Q: The target is an acid phosphatase from Bifurcata: MHLWHGFNSRGFAFFILFLGLLLPSITGRELKYVVLVYRHGDRNPLSTFPTNVVNEDVWPQGYGQLTTRGMQQQYLLGQLIKDRYKDFLSDEYKRKEIYVRSTDYDRTIMSAQANLAGLFPPKGNQIWNKEIAWQPIPVHTVPRSEERLLHYPVHAPCPKFGQLLKETFGSETVQEKLKSQMPFLGKLAANLGYDMKALLDFKSHKLWNAYDALLVQKKHKQPLPAWATDEVMANLKDLLAFSLNAMFGIHKREKKSRLQGGLLVKDILNKMTEATESTDGRKMLMYSAHDTTIVALQVALNIFNVKLPPYAACLFFELYKEDSGEFTIEMHYRAKRKLPPQALVLPGCEAACPLQKFKELVSPVIPEDWQAECNS

The starting design is a 70-residue minibinder: SKEEKAWDKALDKALDLFEEGYNEYYKEAAKSGGSSSSDDDDDDGFYFFFFFFFLFLANLYDEYQKALKQ

Predicted starting complex, target first:
């Protein structure tokens, strides 16, 4: 008995393809909201010092101004953001999807503008001038005197923070660091062209101005004094990173963060909570700010690695709705231009941290009444 | 030891000078109607921050040298 049936490989291949089509994405999570916090791009030095070998006339637009390198860094960051969120943001600018706030500084405002040029070059009906691959997008500010959210340390009276800093500077950790640094500081003062009394003038910023000037000169391939060796620069960098960690952390981190970076943590969590309930189409909030903004925020979240944020460094806060209906936050940090953003994990949580658990873990750094706490 | 006593003396004074300087700085800001003084035209948050730490550090150095001479 010969049973010749027309079973063919097409039927079997079709069955395999059908099974393949039944394996869609196993991650049905939906991105709901994004908050970005970034440092401005490369800038000219903020000032100089008496023995410096470079004067102001080498710096286009003068001290403190955003450089063309800084503009490029921000443009490239904008392109990174566009690529990262290409399936989330509309391909063209939509005013309801995005809000951009900067501190009231030329360099941070211009950084936001350059970033947005990379993120939303005009397309189609948004091309308003064929010779200009750019469109105006609002960058919002508040006056410097009113800035309480994006510039740290907060520039308003806070006697409690001063008391906590005094306690920090008297701590054993800080004492040990300072004992090791005393010989270096004596030599540095002489090399800068100051005596220690000039450095003690509380209205002068001579040591920071010197470091900042030397660092920016090095990055722009300007001459350095012979004493500004790689070893001297590395020790200054280490001391400055330590001082940031002392300012916001080391001692009573949670109490100090309630008066500083906790303000921004509170704002971000409020925005994330609103986004879980909102149907208004808003997808992204961008904060153009400073290195101390990033450090204060990272210390408040207990994720600071004691490294100075480079120019155009960016923190990413991403709200997801999981298949279960649960909301989670992911955090990412992009410090190096050549690397993708790296995941940061809130201590005591997983990388996709449940929103309620995130709130509970950071609750010790969330101020209830900042003004009252500053005066307690 | 002599060095430990000099250090402790210098530290106590430097901490008091820091707190005094910190409060005086913000007292001047309050006189401007809650805005910063002209010294607040600093272009970077590092400016504010490093001022207080290095003020403390410079005072500590100076007081330590003085205490070693006594």
């Amino acid at each position: 008995m010969h049973l010749w049936h027309g079973f063919n490989s097409r039927g079997f291949a079709f069955f395999i393809l059908f099974l393949g089509l039944l394996l869609p994405s196993i991650t049905g999570r939906e991105l709901k909201y994004v908050v970005l916090v970034y440092r401005h791009g490369d800038r000219n030095p903020l000032s100089t010092f008496p023995t410096n070998v470079v004067n102001e006339d080498v710096w286009p637009q003068g001290y403190g101004q955003l450089t063309t390198r800084g503009m490029q860094q921000q443009y490239l960051l904008g392109q990174l953001i566009k690529d990262r969120y290409k399936d989330f943001l509309s391909d063209e600018y939509k005013r309801k999807e995005i809000y951009v706030r900067s501190t009231d500084y030329d360099r941070t405002i211009m950084s936001a503008q350059a970033n947005l040029a990379g993120l939303f070059p005009p397309k189609g009906n948004q091309i308003w001038n064929k010779e200009i691959a750019w469109q105006p997008i609002p960058v919002h500010t508040v006056p410097r005197s009113e800035e309480r959210l994006l510039h740290y340390p907060v520039h308003a009276p806070c006697p409690k923070f001063g008391q906590l800093l005094k306690e920090t500077f008297g701590s054993e950790t800080v004492q040990e660091k300072l004992k090791s640094q005393m010989p270096f500081l004596g030599k540095l003062a002489a090399n800068l062209g100051y005596d220690m009394k000039a450095l003690l003038d509380f209205k002068s910023h001579k040591l920071w101005n010197a470091y900042d000037a030397l660092l920016v000169q090095k990055k722009h391939k300007q001459p350095l004094p012979a004493w500004a060796t790689d070893e001297v620069m590395a020790n200054l960098k280490d001391l400055l990173a330590f001082s940031l960690n002392a300012m916001f952390g080391i001692h009573k981190r949670e109490k100090k963060s309630r008066l500083q970076g906790g303000l921004l943590v509170k704002d971000i969590l409020n925005k994330m909570t609103e986004a879980t309930e909102s149907t208004d189409g808003r997808k992204m909030l961008m904060y153009s700010a400073h290195d101390t903004t990033i450090v204060a925020l990272q210390v408040a979240l207990n994720i600071f690695n004691v490294k100075l944020p480079p120019y155009a460094a960016c923190l990413f806060f991403e709200l997801y709705k999981e298949d279960s209906g649960e909301f989670t936050i992911e955090m990412h940090y992009r410090a190096k231009r050549k690397l993708p953003p790296q995941a940061l994990v809130l201590p005591g949580c997983e990388a996709a941290c449940p929103l309620q658990k995130f709130k509970e873990l950071v609750s010790p750094v969330i101020p209830e009444d900042w003004q009252a706490e500053c005066n307690s | 030891s002599k060095e430990e006593k000099a250090w402790d003396k210098a530290l106590d004074k430097a901490l008091d000078l820091f707190e005094e300087g910190y409060n005086e700085y913000y007292k001047e800001a309050a006189k401007s109607g809650g805005s910063s003084s002209s010294d607040d035209d600093d272009d970077d948050g590092f400016y504010f921050f490093f001022f207080f730490f290095f003020l403390f550090l410079a005072n500590l150095y100076d007081e330590y040298q003085k205490a070693l001479k006594q």

How does it sit on the target?

A: Its first helix lies against target Lys166 and Phe169. An aspartate-rich loop leads into a largely aromatic second helix, which runs from target His151 past Trp208 to Leu200. All structures and outcomes here are computed, and none has been tested experimentally. Each candidate is compared with the template, the best design so far.

Q: Does Leu57Tyr strengthen or weaken the complex?

A: Neither, by prediction, so Leu57 stays. Tyrosine keeps leucine's contacts with target Leu178 and Leu185 and adds packing and a backbone hydrogen bond at Met182. Losses elsewhere, including the hydrogen bond from binder Gly45 to target His151, may offset that.

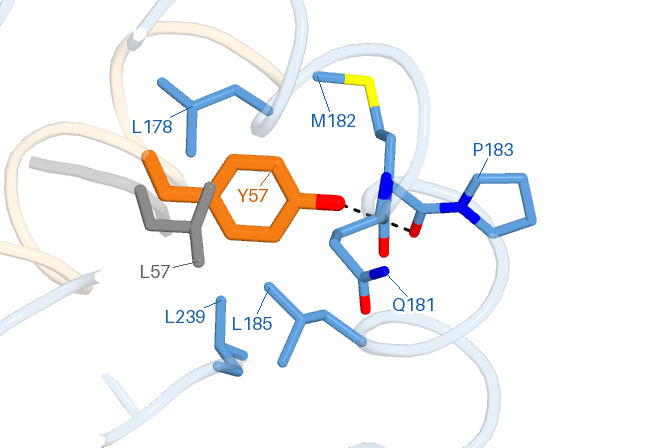
Leu57Tyr, with the old side chain gray, the new one orange, and target residues including Leu178, Met182 and Leu185 blue. In every panel, a dashed line is a polar contact in that particular model; the text goes by what most predictions agree on, which may be fewer bonds.

Q: Is the Leu15Asp candidate a stronger binder?

A: No, it is predicted to be far weaker and is dropped. Binder Leu15 rests against target Lys166, Phe169 and Gly170, whereas with aspartate the binder cannot be placed reliably. Despite the nearby lysine, this patch probably needs nonpolar packing, which a short, charged side chain cannot supply.

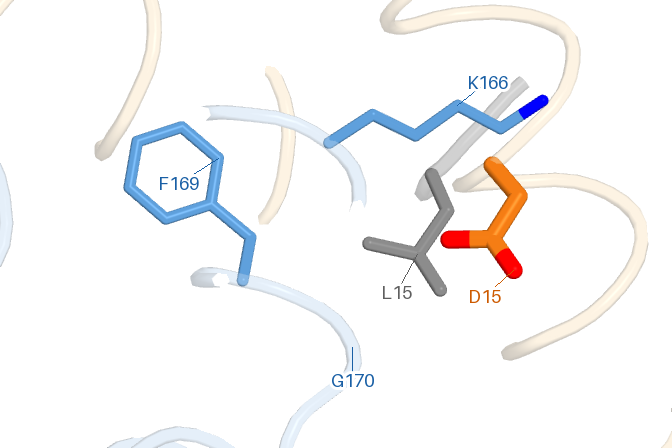
Leu15Asp beside target Lys166, Phe169 and Gly170.

Q: Does Tyr47Ile with Leu60Asp bind more tightly than the template?

A: No, modelled binding is essentially unchanged, and neither mutation is kept. Binder position 47 trades target His205 for Trp208 and Leu240, while position 60 lets go of target Leu178 and Met182. The binder also shifts, losing hydrogen bonds from its Tyr22 and Tyr26. New nonpolar contacts may balance the losses.

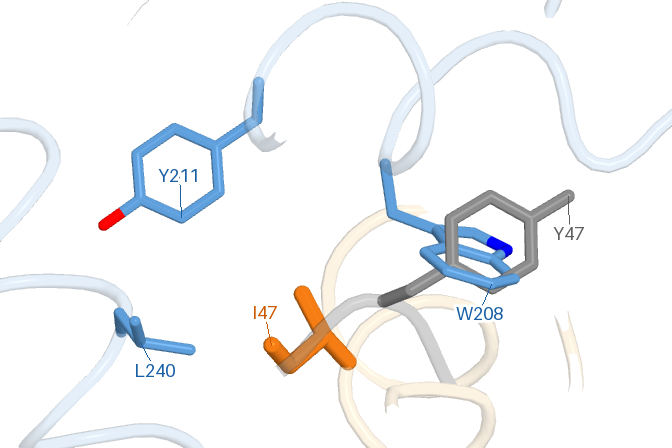
Tyr47Ile near target Trp208, Tyr211 and Leu240, with the old binder overlaid on the new pose.

Q: Ala58Ser: keep or toss?

A: Keep; predicted binding improves, and this becomes the template. Alanine touches target Leu199 and Leu200, but serine touches only Leu200 and shows no new hydrogen bond to the target, so the local contacts don't explain the gain. It may come from adjustments elsewhere, as binder Phe52 reaches target Met247 and binder Phe54 reaches target Phe202.

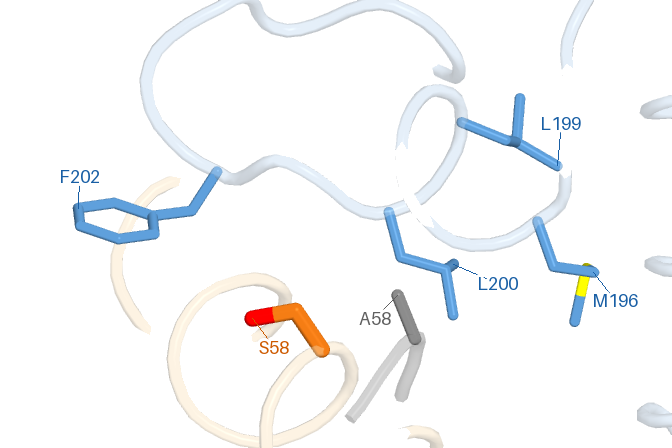
Ala58Ser with target Met196, Leu199, Leu200 and Phe202.

Q: Could you say whether Tyr22Val with Tyr47Ala is favorable for binding?

A: It is computed to be neutral, so both tyrosines stay. Binder Tyr22 hydrogen-bonds to the backbone of target Cys158 and lies against Phe161 and Gly162; valine only grazes Gly162. Binder Ala47 gives up target Leu46 and Trp208 for packing and a backbone hydrogen bond with His205. New contacts from binder Tyr26 to target Cys158 and Pro159 may help compensate.

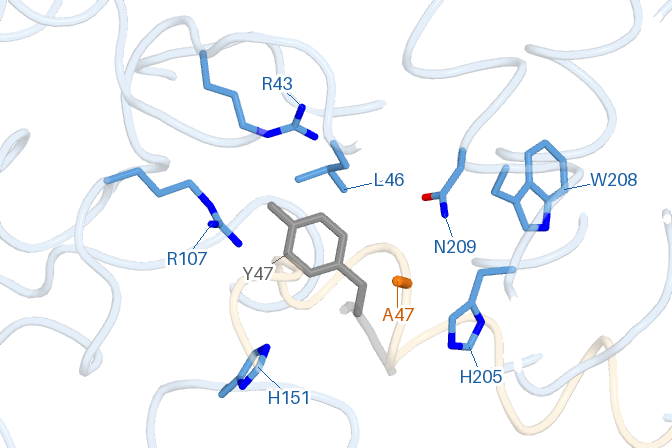
Tyr47Ala among target residues including Leu46, His205 and Trp208.

Q: Does Ser35Lys retain, exceed or fall short of the template's binding?

A: It retains it in the prediction and is not adopted. Neither side chain at this binder loop position has a lasting contact with the target, so the added charge presumably finds no partner.

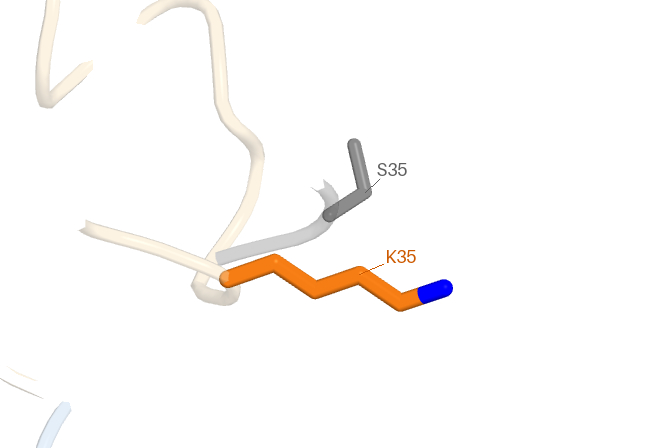
Ser35Lys, with no target residue close enough to draw.

Q: Does Leu15Met strengthen or weaken the complex?

A: It weakens the modelled complex, so Leu15 stays. Methionine still meets target Lys166 and Gly170 but loses Phe169. Taken with the aspartate result, this suggests that being nonpolar is not enough here, and that leucine's branched shape fits the aromatic ring better.

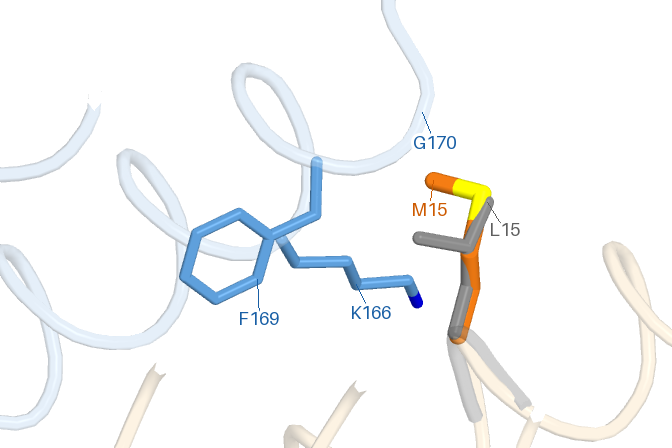
Leu15Met beside target Lys166, Phe169 and Gly170.

Q: Is the Gly45Pro candidate a stronger binder?

A: Yes, it is predicted to be stronger, and Pro45 joins Ser58 in the template. At the start of the binder's second helix, glycine only brushes target Leu46 and Arg107. Proline nestles against target Tyr105, His151 and His290. Its ring probably suits these aromatic neighbors, and its restricted backbone may steady the first turn of the helix.

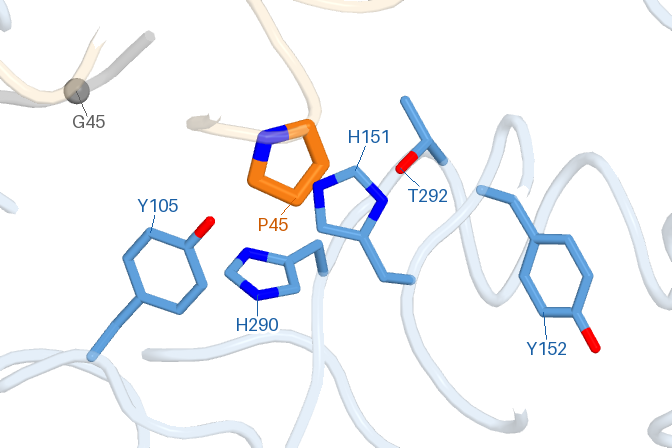
Gly45Pro near target Tyr105, His151 and His290, with the old binder overlaid on the new pose.

Q: Does Asp41Glu with Phe51Tyr bind more tightly than the template?

A: No, expected binding is about the same, and the template stands. In the binder's loop, Asp41 touches target Tyr105 and forms a salt bridge with Arg144, and glutamate holds neither. Either ring at binder position 51 leans on target Phe202. The salt bridge may therefore contribute little, though the paired mutations leave that uncertain.

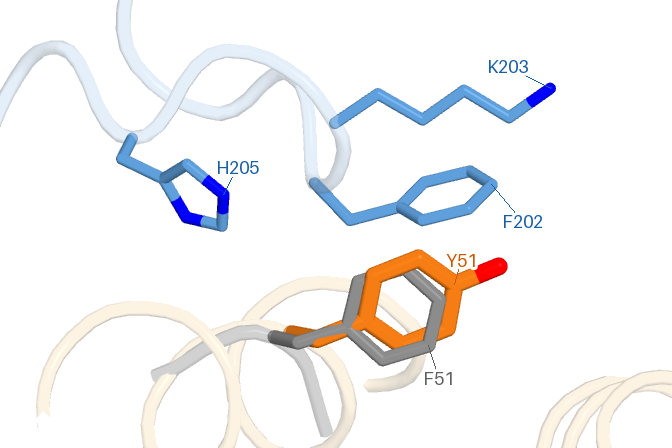
Phe51Tyr with target Phe202, Lys203 and His205.

Q: Phe18Arg with Phe56Thr: keep or toss?

A: Toss; predicted binding worsens sharply. Binder Phe18 covers target Leu165, Lys166 and Phe169, while binder Phe56 meets target Phe169 and Leu178 from the other helix. With both replaced, no dependable arrangement of the complex emerges. Stripping nonpolar cover from target Phe169 is a likely cause, but neither mutation can be blamed alone.

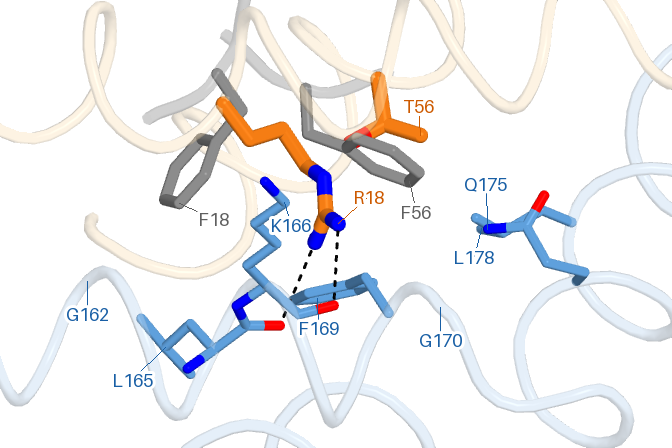
Phe18Arg and Phe56Thr with target residues including Leu165, Lys166, Phe169 and Leu178.

Q: Is Phe49Ala with Phe50Gln a favorable change?

A: Yes, it is computed to be favorable, and both enter the template. Binder Phe49 contacts target Pro153, Ser243, Leu244 and Met247, of which alanine keeps only Pro153. Binder Phe50 presses against target Trp208, Leu240 and Ser243, whereas glutamine hydrogen-bonds to Ser243. The pair may relieve crowding and give that hydroxyl a polar partner, though their contributions cannot be separated.

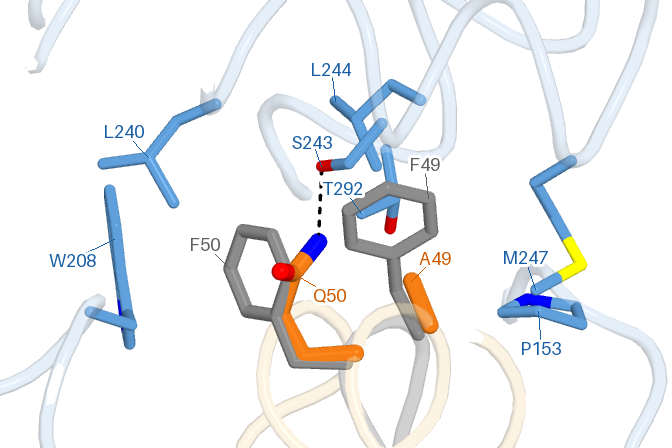
Phe49Ala and Phe50Gln with target residues including Pro153, Trp208 and Ser243.

Q: Does Ser38Gly retain, exceed or fall short of the template's binding?

A: It is expected to retain it, and Ser38 stays. Neither residue at this binder loop position engages the target steadily, which probably explains the indifference.

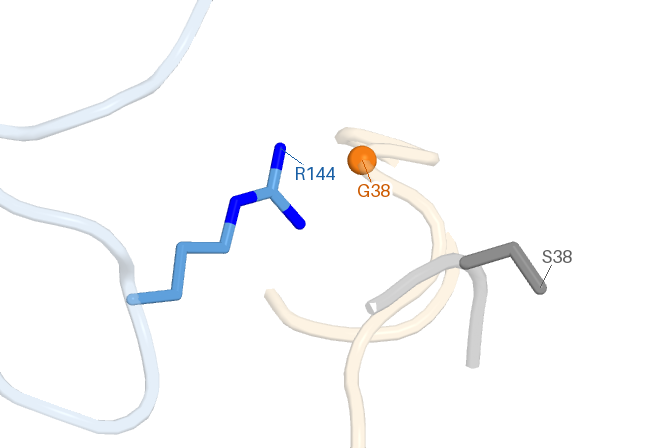
Ser38Gly near target Arg144, with the old binder overlaid on the new pose.

Q: Does Asp41Glu with Leu57Phe strengthen or weaken the complex?

A: Neither, by prediction, so the pair is left out. Glutamate loses binder Asp41's faint contact with target Arg144. Phenylalanine keeps binder Leu57's contacts with target Leu178 and Leu200 and adds Met182 and Leu185. As with tyrosine, a larger ring seems to fit here without helping.

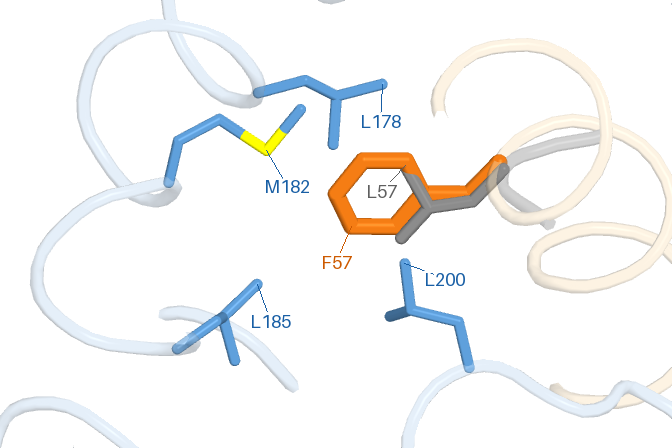
Leu57Phe with target Leu178, Met182, Leu185 and Leu200.

Q: Which design is best overall?

A: The one carrying Gly45Pro, Phe49Ala, Phe50Gln and Ala58Ser, which is predicted to bind far better than the start, through a confidently modelled interface. Its sequence is: SKEEKAWDKALDKALDLFEEGYNEYYKEAAKSGGSSSSDDDDDDPFYFAQFFFFLFLSNLYDEYQKALKQ

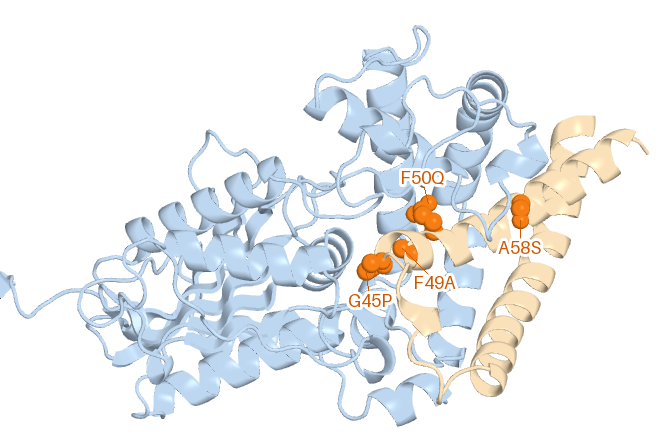
The whole final complex, with the target pale blue, the binder pale orange, and the side chains that differ from the start as orange spheres.

Q: What does this target want from a binder?

A: The predictions favor nonpolar cover around target Phe169, supplied by a leucine at binder position 15 and the rings of binder Phe18 and Phe56. Alongside, binder Asp16 and Glu19 form salt bridges with target Lys166, and farther along binder Phe46 sits against target Trp208 and Leu240, though no candidate varies these positions.

In the binder's second helix, the predictions favor proline at 45 against target Tyr105, His151 and His290, a small alanine at 49 together with a glutamine at 50 that hydrogen-bonds to target Ser243, and serine at 58.

They argue against aspartate or methionine at binder position 15, and against making 18 and 56 polar together. Larger rings at 57 and the loop mutations at 35, 38 and 41 bring no computed gain, so fit appears to matter more than added bulk.